# A two-helix minibinder against a DUF4411 family protein

Lys80 is the residue to find first on this target, a DUF4411 family protein from unclassified Massilia. It puts a positive charge near the end of a helix, just before a loop running from Gln84 to Gly91. Along the same helix, towards its start, lie Leu77, Leu73 and the acidic Asp70. Glu95 and Leu99 sit on a neighboring helix, and Lys123 and Leu124 lie in another loop. The site therefore offers greasy patches, charges of both signs and a loop with exposed backbone.

The starting binder was a minibinder of 85 residues that laid two helices against this surface. Every structure here, and every verdict on binding, was computed by a model judging predicted interfaces; nothing was measured at the bench. Each variant was compared with the parent sequence, meaning the best design up to that point.

Target sequence: MLVFDTSSIIYAWDNYPQDQFPTLWNWLAQELNASRICLSEVVSTEVLGVSPECSHWLHSLTVSYLPINDAVLQEALRLKALLQIGAHYQGGVGENDLLVIATAKQHNAELITNEAVQRTLPKLRANYKIPAVCDLPTVEVDCCSFLDFMRRSKVVFG

Starting binder sequence: MSKEGKTWEERWRELRRRLRKQDLRNNFDDVQEIFEHISEVYEEIEESEDPEKLRELYKELLDDIKNLEKQVKGFRLFLEEVKSE

A model of the two together, with the target as the first chain:
């Protein structure tokens, strides 16, 4: 099971237009309809805010939206405390990112994200972006970029 | 789906409300730490006569000021939410 965040979906939408990459999008539709790729409930709202067109396309599919249940909420709170981030903190992951990471952890899913990999970790954990948070020993969520995911698939689009 | 008709957003907000003092402390600590770093950079600027190092220190100070603006904005938004409840 793979979980995409908003950054990975929007990266794909913006860089691989459907009319120029129909085979890629047909394949992604199959993966979404088969629940091999899933989304958190919070991602649905975020995509709508960024790209109504992308949101409309997702709603034409039978996407599995993983619920933000009590276990996800409690894990997100644990991550918030671990990172020592305040309300509306803007140096690293936001609260929605915590919910997405928590969702991936609950389902033992790999998280596909285009948030920056920090080759030199920031001094403060509050400034960690999604890949750095996922790599923490008490988190341990596998993650990679959309492009790395696409390369790993070895599917020929064209 | 919410039990008892509450959305996950409402449940998240309720949980966050119980953490207000903790959030306040964290937002305050973030601003304080940035300001301490600004003070350190400022002292290095006063002590340096190396043009290359000064160029680097002014860039660092600008980045710190930009970061401070972001965190103060986040802190204000938090306090506005608290006030509106």
């Amino acid at each position: 099971m793979l979980v995409f965040d908003t950054s990975s979906i929007i990266y794909a939408w913006d860089n691989y237009p459907q009319d120029q990459f129909p085979t890629l999008w047909n394949w992604l539709a199959q993966e979404l309809n088969a629940s091999r790729i899933c989304l958190s409930e919070v991602v649905s709202t975020e995509v709508l805010g960024v790209s109504p067109e992308c949101s409309h396309w997702l709603h034409s599919l039978t996407v599995s939206y993983l619920p933000i249940n009590d276990a996800v909420l409690q894990e997100a709170l644990r991550l918030k405390a671990l990172l020592q981030i305040g309300a509306h903190y803007q140096g690293g992951v936001g609260e929605n990112d915590l919910l997405v990471i928590a969702t991936a952890k609950q389902h033992n899913a790999e998280l596909i994200t285009n948030e920056a990999v920090q080759r030199t970790l920031p001094k403060l954990r509050a400034n960690y972006k999604i890949p750095a948070v996922c790599d923490l020993p008490t988190v341990e969520v596998d993650c990679c970029s959309f492009l790395d995911f696409m390369r790993r698939s070895k599917v020929v689009f064209g | 789906m919410s039990k008892e008709g509450k959305t996950w957003e409402e449940r998240w907000r309720e949980l966050r409300r119980r953490l207000r003092k903790q959030d306040l402390r964290n937002n305050f600590d973030d601003v304080q730490e940035i300001f301490e770093h600004i003070s350190e950079v400022y002292e290095e600027i006063e002590e340096s006569e190396d043009p290359e190092k000064l160029r680097e220190l002014y860039k660092e100070l600008l980045d710190d000021i930009k970061n401070l603006e972001k965190q103060v904005k986040g802190f204000r938004l938090f306090l506005e939410e608290v006030k509106s409840e």

## 1. Asp23 to Leu with Glu33 to Arg

This variant changed two positions on the binder's first helix, Asp23 to Leu and Glu33 to Arg. It was predicted to bind more weakly, and the parent sequence stayed as it was. In the parent, Asp23 formed a salt bridge with the target's Lys80 and packed against Ala87, while Glu33 only grazed Leu124. The model found no reliable placement for the variant, so its new contacts cannot be described. Leu carries no charge to offer Lys80, which may have contributed, but the two edits were not separated.

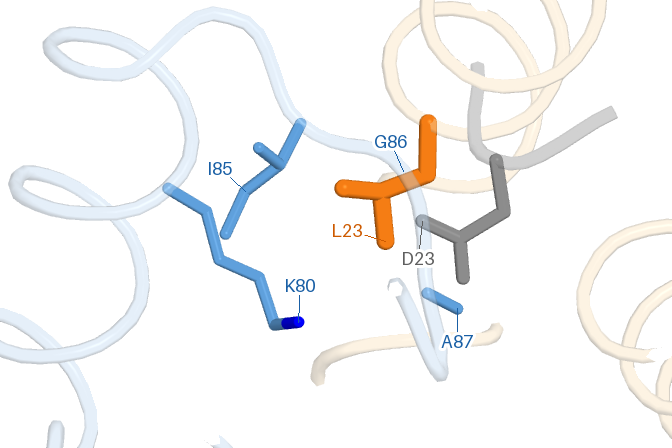
Asp23 to Leu in close-up, with the old side chain gray, the new one orange and the target's Lys80, Ile85, Gly86 and Ala87 blue. Dashes in these pictures mark polar contacts in a single prediction; the text follows the consensus of the predictions, so the two can differ.

## 2. Arg11 to Phe

Here Arg11, near the start of the first helix, became Phe. The edit was predicted to be strongly harmful, and it was not kept. Arg11 had paired with the target's Asp70 in a salt bridge and packed against Leu73. No trustworthy pose emerged for the Phe version. The likely reason is charge: Phe could still offer bulk to Leu73, but it could not answer the acid at Asp70.

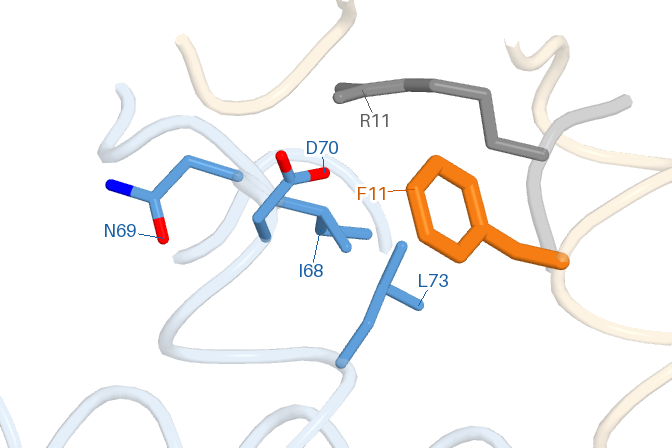
Arg11 to Phe, shown with the target's Ile68, Asn69, Asp70 and Leu73.

## 3. Arg16 to Tyr with Asp23 to Lys

Two first-helix positions changed together, Arg16 to Tyr and Asp23 to Lys. By the model, the variant was far less likely to bind, so the parent sequence remained in place. Arg16 had made a salt bridge with the target's Glu95, despite lying close to the like charge of Lys80, and Asp23 had made its own with Lys80. The variant gave no dependable pose. Both pairings were put at risk, since Tyr is neutral and Lys23 would bring a positive charge towards another; how much each edit cost is unknown.

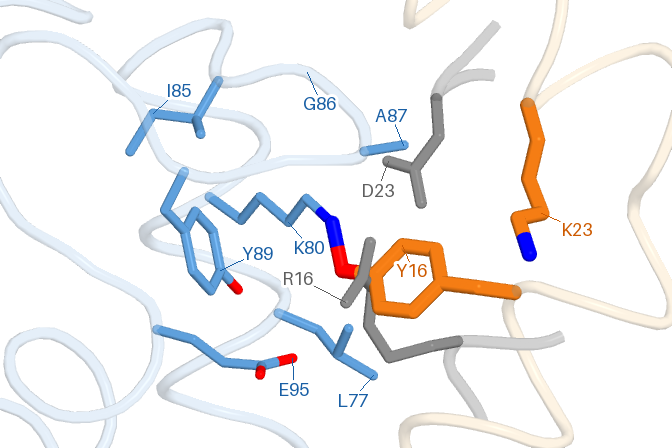
Arg16 to Tyr and Asp23 to Lys, shown with the target's Leu77, Lys80, Ile85, Gly86, Ala87, Tyr89 and Glu95.

## 4. Asp23 to Thr

Asp23 was edited alone this time, to Thr. The predicted effect was negative and large, and the parent sequence was retained. Thr is small and polar, yet it has no charge with which to replace the salt bridge to the target's Lys80. That loss probably explains much of the result, although the model again gave no pose firm enough to show what Thr did instead.

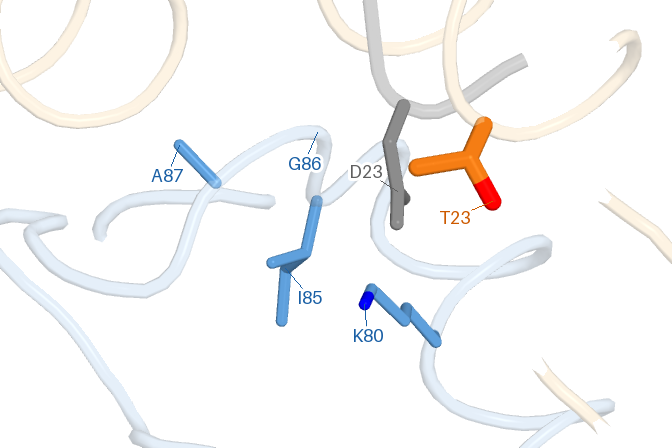
Asp23 to Thr, shown with the target's Lys80, Ile85, Gly86 and Ala87.

## 5. Leu15 to Pro

Leu15, in the first helix, was replaced by Pro. The variant was predicted to bind more weakly and was set aside. Leu15 had packed against Leu73 and Leu77 of the target, a meeting of nonpolar side chains. With Pro, no reliable pose was found. Pro is smaller than Leu and fits poorly inside a helix, so the edit may have disturbed the binder's shape as well as this contact.

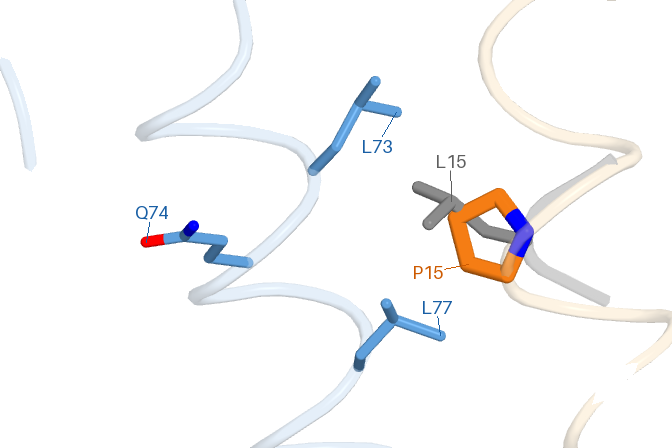
Leu15 to Pro, shown with the target's Leu73, Gln74 and Leu77.

## 6. Asp30 to Asn with Glu81 to Lys

This variant paired Asp30 to Asn on the first helix with Glu81 to Lys on the second. It was predicted to be helpful, and it became the new parent sequence. Asp30 had packed against the target's Tyr89; Asn30 instead hydrogen-bonded to the backbone of Gln84 and packed against Leu124. Glu81 gave up a hydrogen bond to His88, and Lys81 found no lasting partner. The new contacts gathered around position 30, where a neutral amide may suit the loop better than an acid, but the edits were never tested apart.

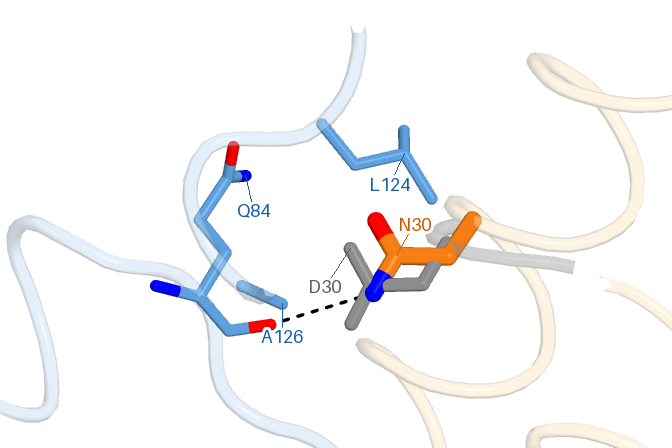
Asp30 to Asn, with the old binder laid onto the new pose, shown with the target's Gln84, Leu124 and Ala126.

## 7. Asn26 to Ile

Asn26, on the first helix, became Ile. The model expected this variant to bind more tightly, and it was carried forward. Asn26 had packed against Gln84 and Ile85 of the target and hydrogen-bonded to the backbone of Ile85. Ile26 lost that bond and packed against Gln84 and Gly86. As the only edit made, it suggests that nonpolar bulk was worth more here than the hydrogen bond. Elsewhere, Leu19 of the binder came to rest on the target's Leu77, and Glu60 formed a salt bridge with Lys123.

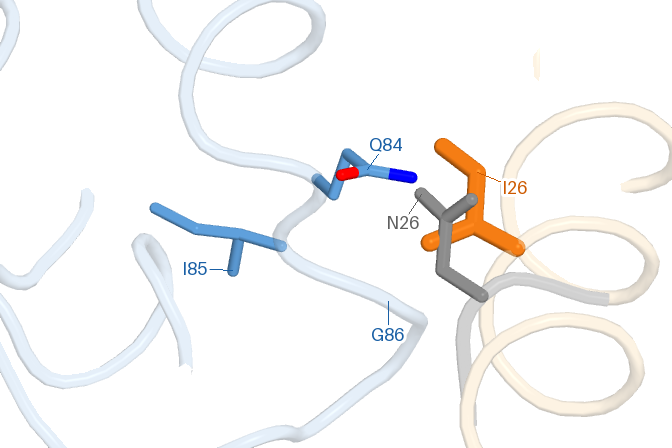
Asn26 to Ile, shown with the target's Gln84, Ile85 and Gly86.

## 8. Ile34 to Leu with Gly74 to Glu

The edits were Ile34 to Leu on the first helix and Gly74 to Glu on the second. Together they were predicted to be harmful, and the parent sequence did not change. Leu34 kept the contact Ile34 had made with the target's Leu124, and Glu74 packed against His88, which Gly74 had only brushed. The losses lay elsewhere, including the salt bridge between the binder's Glu60 and Lys123. An added acid might have shifted the balance of charge, but the contacts do not settle the cause.

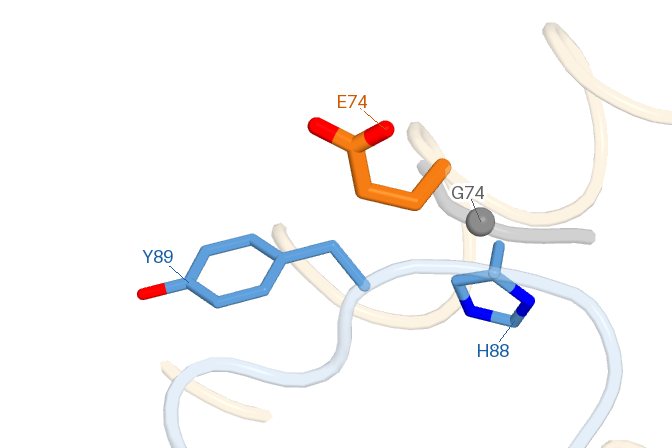
Gly74 to Glu, with the old binder laid onto the new pose, shown with the target's His88 and Tyr89.

## 9. Lys3 to Trp

Lys3, in the loop ahead of the first helix, was changed to Trp. The predicted effect was essentially nil, and the parent sequence was kept. Lys3 had no lasting contact with the target, and Trp3 did little more than graze Asp70. A large aromatic ring probably gains little where it has so little surface to cover.

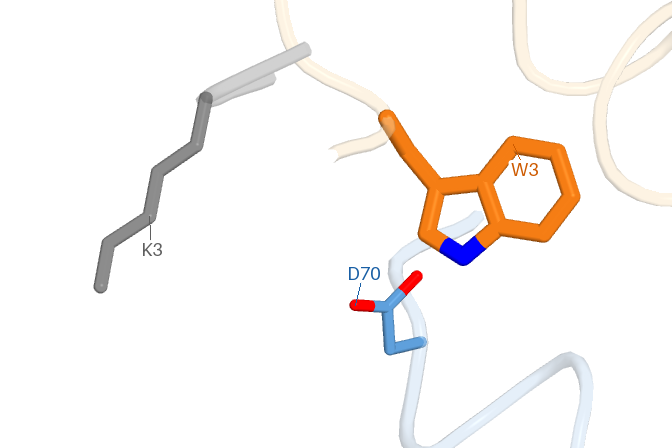
Lys3 to Trp, with the old binder laid onto the new pose, shown with the target's Asp70.

## 10. Lys70 to Arg with Gln71 to Glu

Neighboring residues on the second helix were edited, Lys70 to Arg and Gln71 to Glu. The variant was less likely to bind, by the model, and was dropped. Lys70 had packed against Tyr89 and Gly91 of the target, and Gln71 against Tyr89. After the edits, both positions merely skimmed Gln90. A charged Glu may be a poor match for the aromatic face of Tyr89, though the share owed to Arg70 is unknown.

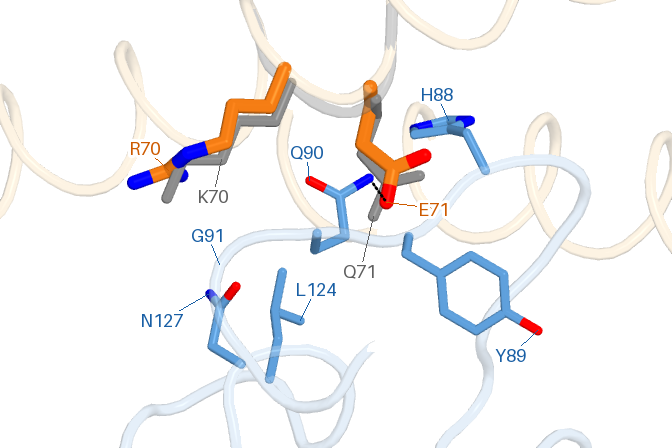
Lys70 to Arg and Gln71 to Glu, shown with the target's His88, Tyr89, Gln90, Gly91, Leu124 and Asn127.

## 11. Trp12 to Phe

Trp12, on the first helix, was trimmed to Phe. This was predicted to be harmful, so the parent sequence stood. Trp12 had packed against Leu73, Ala76, Leu77, Glu95 and Leu99 of the target and hydrogen-bonded to Glu95. Phe12 kept most of the packing but lost Ala76 and the hydrogen bond. Phe is smaller, and its side chain cannot hydrogen-bond as Trp's can, which fits the weaker prediction.

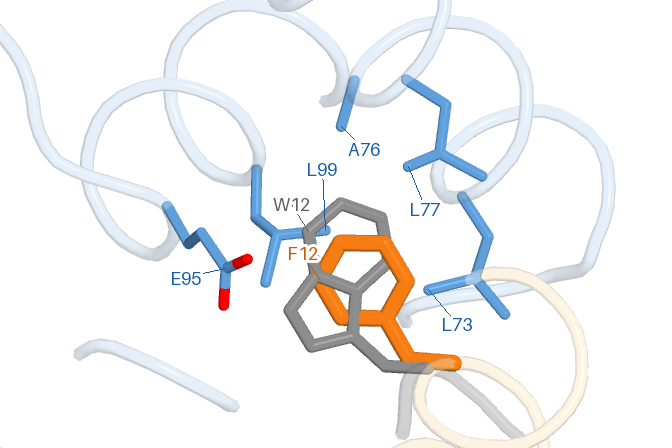
Trp12 to Phe, shown with the target's Leu73, Ala76, Leu77, Glu95 and Leu99.

## 12. Asn67 to Thr with Gln71 to Leu

Two second-helix positions changed, Asn67 to Thr and Gln71 to Leu. The pair was predicted to bind more tightly and replaced the parent sequence. Thr67 held on to the hydrogen bond with the target's Asn127 but gave up packing against Leu124. Leu71 packed against Tyr89, as Gln71 had. A nonpolar side chain may suit that aromatic ring better, but the contacts barely changed there, and the edits were not isolated.

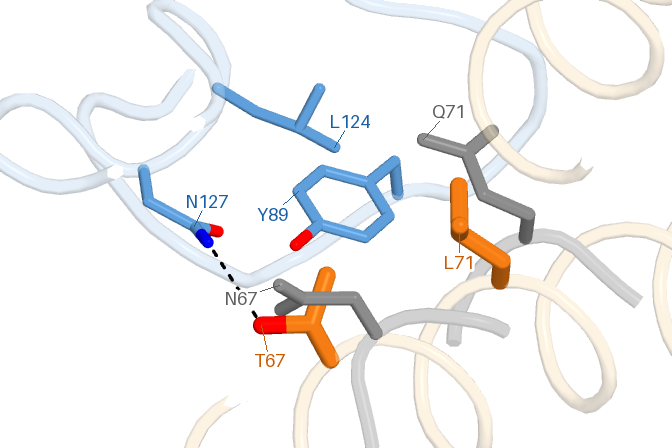
Asn67 to Thr and Gln71 to Leu, shown with the target's Tyr89, Leu124 and Asn127.

## 13. Trp8 to Pro with Glu9 to Gln

At the start of the first helix, Trp8 became Pro and Glu9 became Gln. The variant was predicted to be severely harmful and was rejected. Trp8 had packed against Val42, Ile68 and Leu99 of the target, whereas Pro8 made no lasting contact. Position 9 touched nothing before or after. Losing the large aromatic side chain is therefore the likelier cause, though the edits came together.

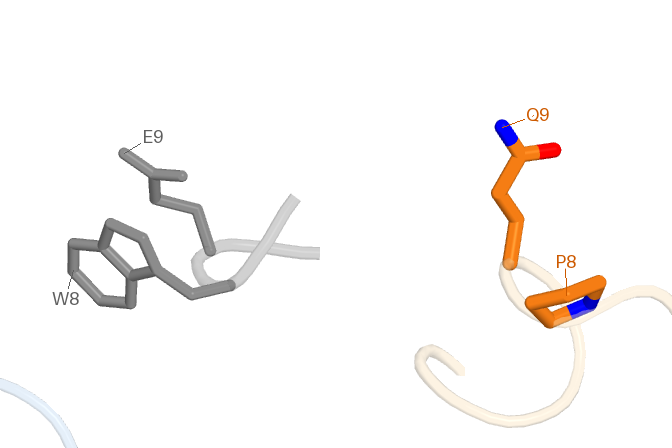
Trp8 to Pro and Glu9 to Gln, with the old binder laid onto the new pose and no target residue close enough to be drawn.

## 14. Trp12 to Phe with Lys81 to Glu

Trp12 to Phe was made again, now alongside Lys81 to Glu on the second helix. This time the change was predicted to be harmless, with no real gain, and the parent sequence was kept. Phe12 again lost Ala76 and the hydrogen bond to the target's Glu95, while Glu81 hydrogen-bonded to His88. That new bond may have offset the loss, but the parent sequence also differed from the one in which Phe12 was tried alone.

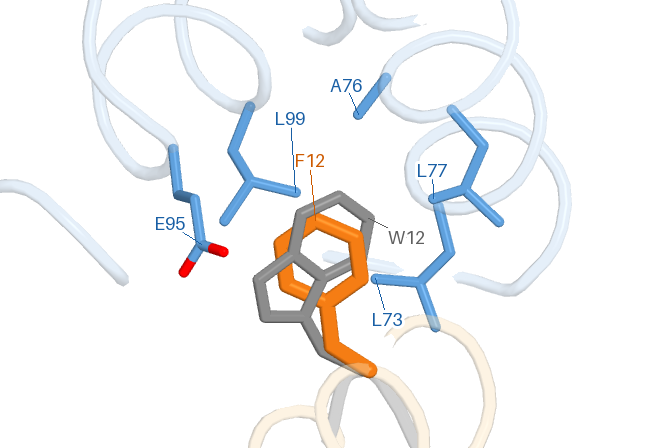
Trp12 to Phe, shown with the target's Leu73, Ala76, Leu77, Glu95 and Leu99.

## 15. Trp12 to Glu with Leu77 to Gly

The edits were Trp12 to Glu on the first helix and Leu77 to Gly on the second. Their predicted effect was strongly negative, and the parent sequence was left unchanged. Trp12 had covered a largely nonpolar patch beside the target's Glu95, and the binder's Leu77 had packed against His88. No reliable pose was found. Glu12 would set an acid near another acid, while Gly77 has no side chain to pack; the two effects cannot be divided.

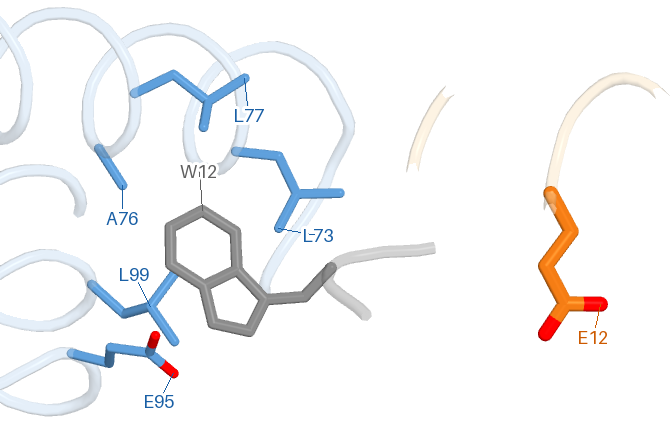
Trp12 to Glu, laid onto the earlier design's pose, shown with the target's Leu73, Ala76, Leu77, Glu95 and Leu99.

## The final design

The best design was the one carrying Asn26 to Ile, Asp30 to Asn, Asn67 to Thr, Gln71 to Leu and Glu81 to Lys. It was predicted to bind far more tightly than the starting binder, with an interface the model placed confidently.

Final binder sequence: MSKEGKTWEERWRELRRRLRKQDLRINFDNVQEIFEHISEVYEEIEESEDPEKLRELYKELLDDIKTLEKLVKGFRLFLEKVKSE

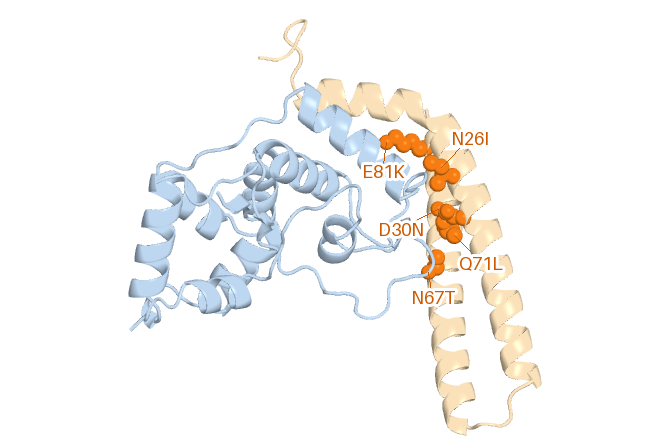
The whole final complex, with the target pale blue, the binder pale orange and the side chains that differ from the start shown as orange spheres.

## What this target wants from a binder

The predictions favor a first helix that matches the target's charges and fills its greasy patches. Position 23 calls for an acid facing Lys80: Leu, Lys and Thr all came with losses, and Thr was tested alone. Position 11 favors Arg, opposite Asp70. Arg16 pairs with Glu95 and is probably worth keeping, though it was tested only alongside an edit at 23.

Large nonpolar or aromatic side chains suit positions 8, 12 and 15. Trp8 covers Val42, Ile68 and Leu99, and Leu15 meets Leu73 and Leu77. Trp12 is the safer choice at its position: Phe was predicted to be harmful alone but harmless beside Glu81, and Glu appeared only in a badly losing pair.

Against the loop from Gln84 to Gly91, Ile26 has the clearest support. Asn30 and Leu71 look promising, but each arrived with a partner. Position 81 seems tolerant, since both Lys and Glu appeared in acceptable designs.

What the predictions advise against is removing the charges opposite Asp70 and Lys80, placing Pro at position 8 or 15, or expecting much from a bulky residue at position 3, where there is little target to touch.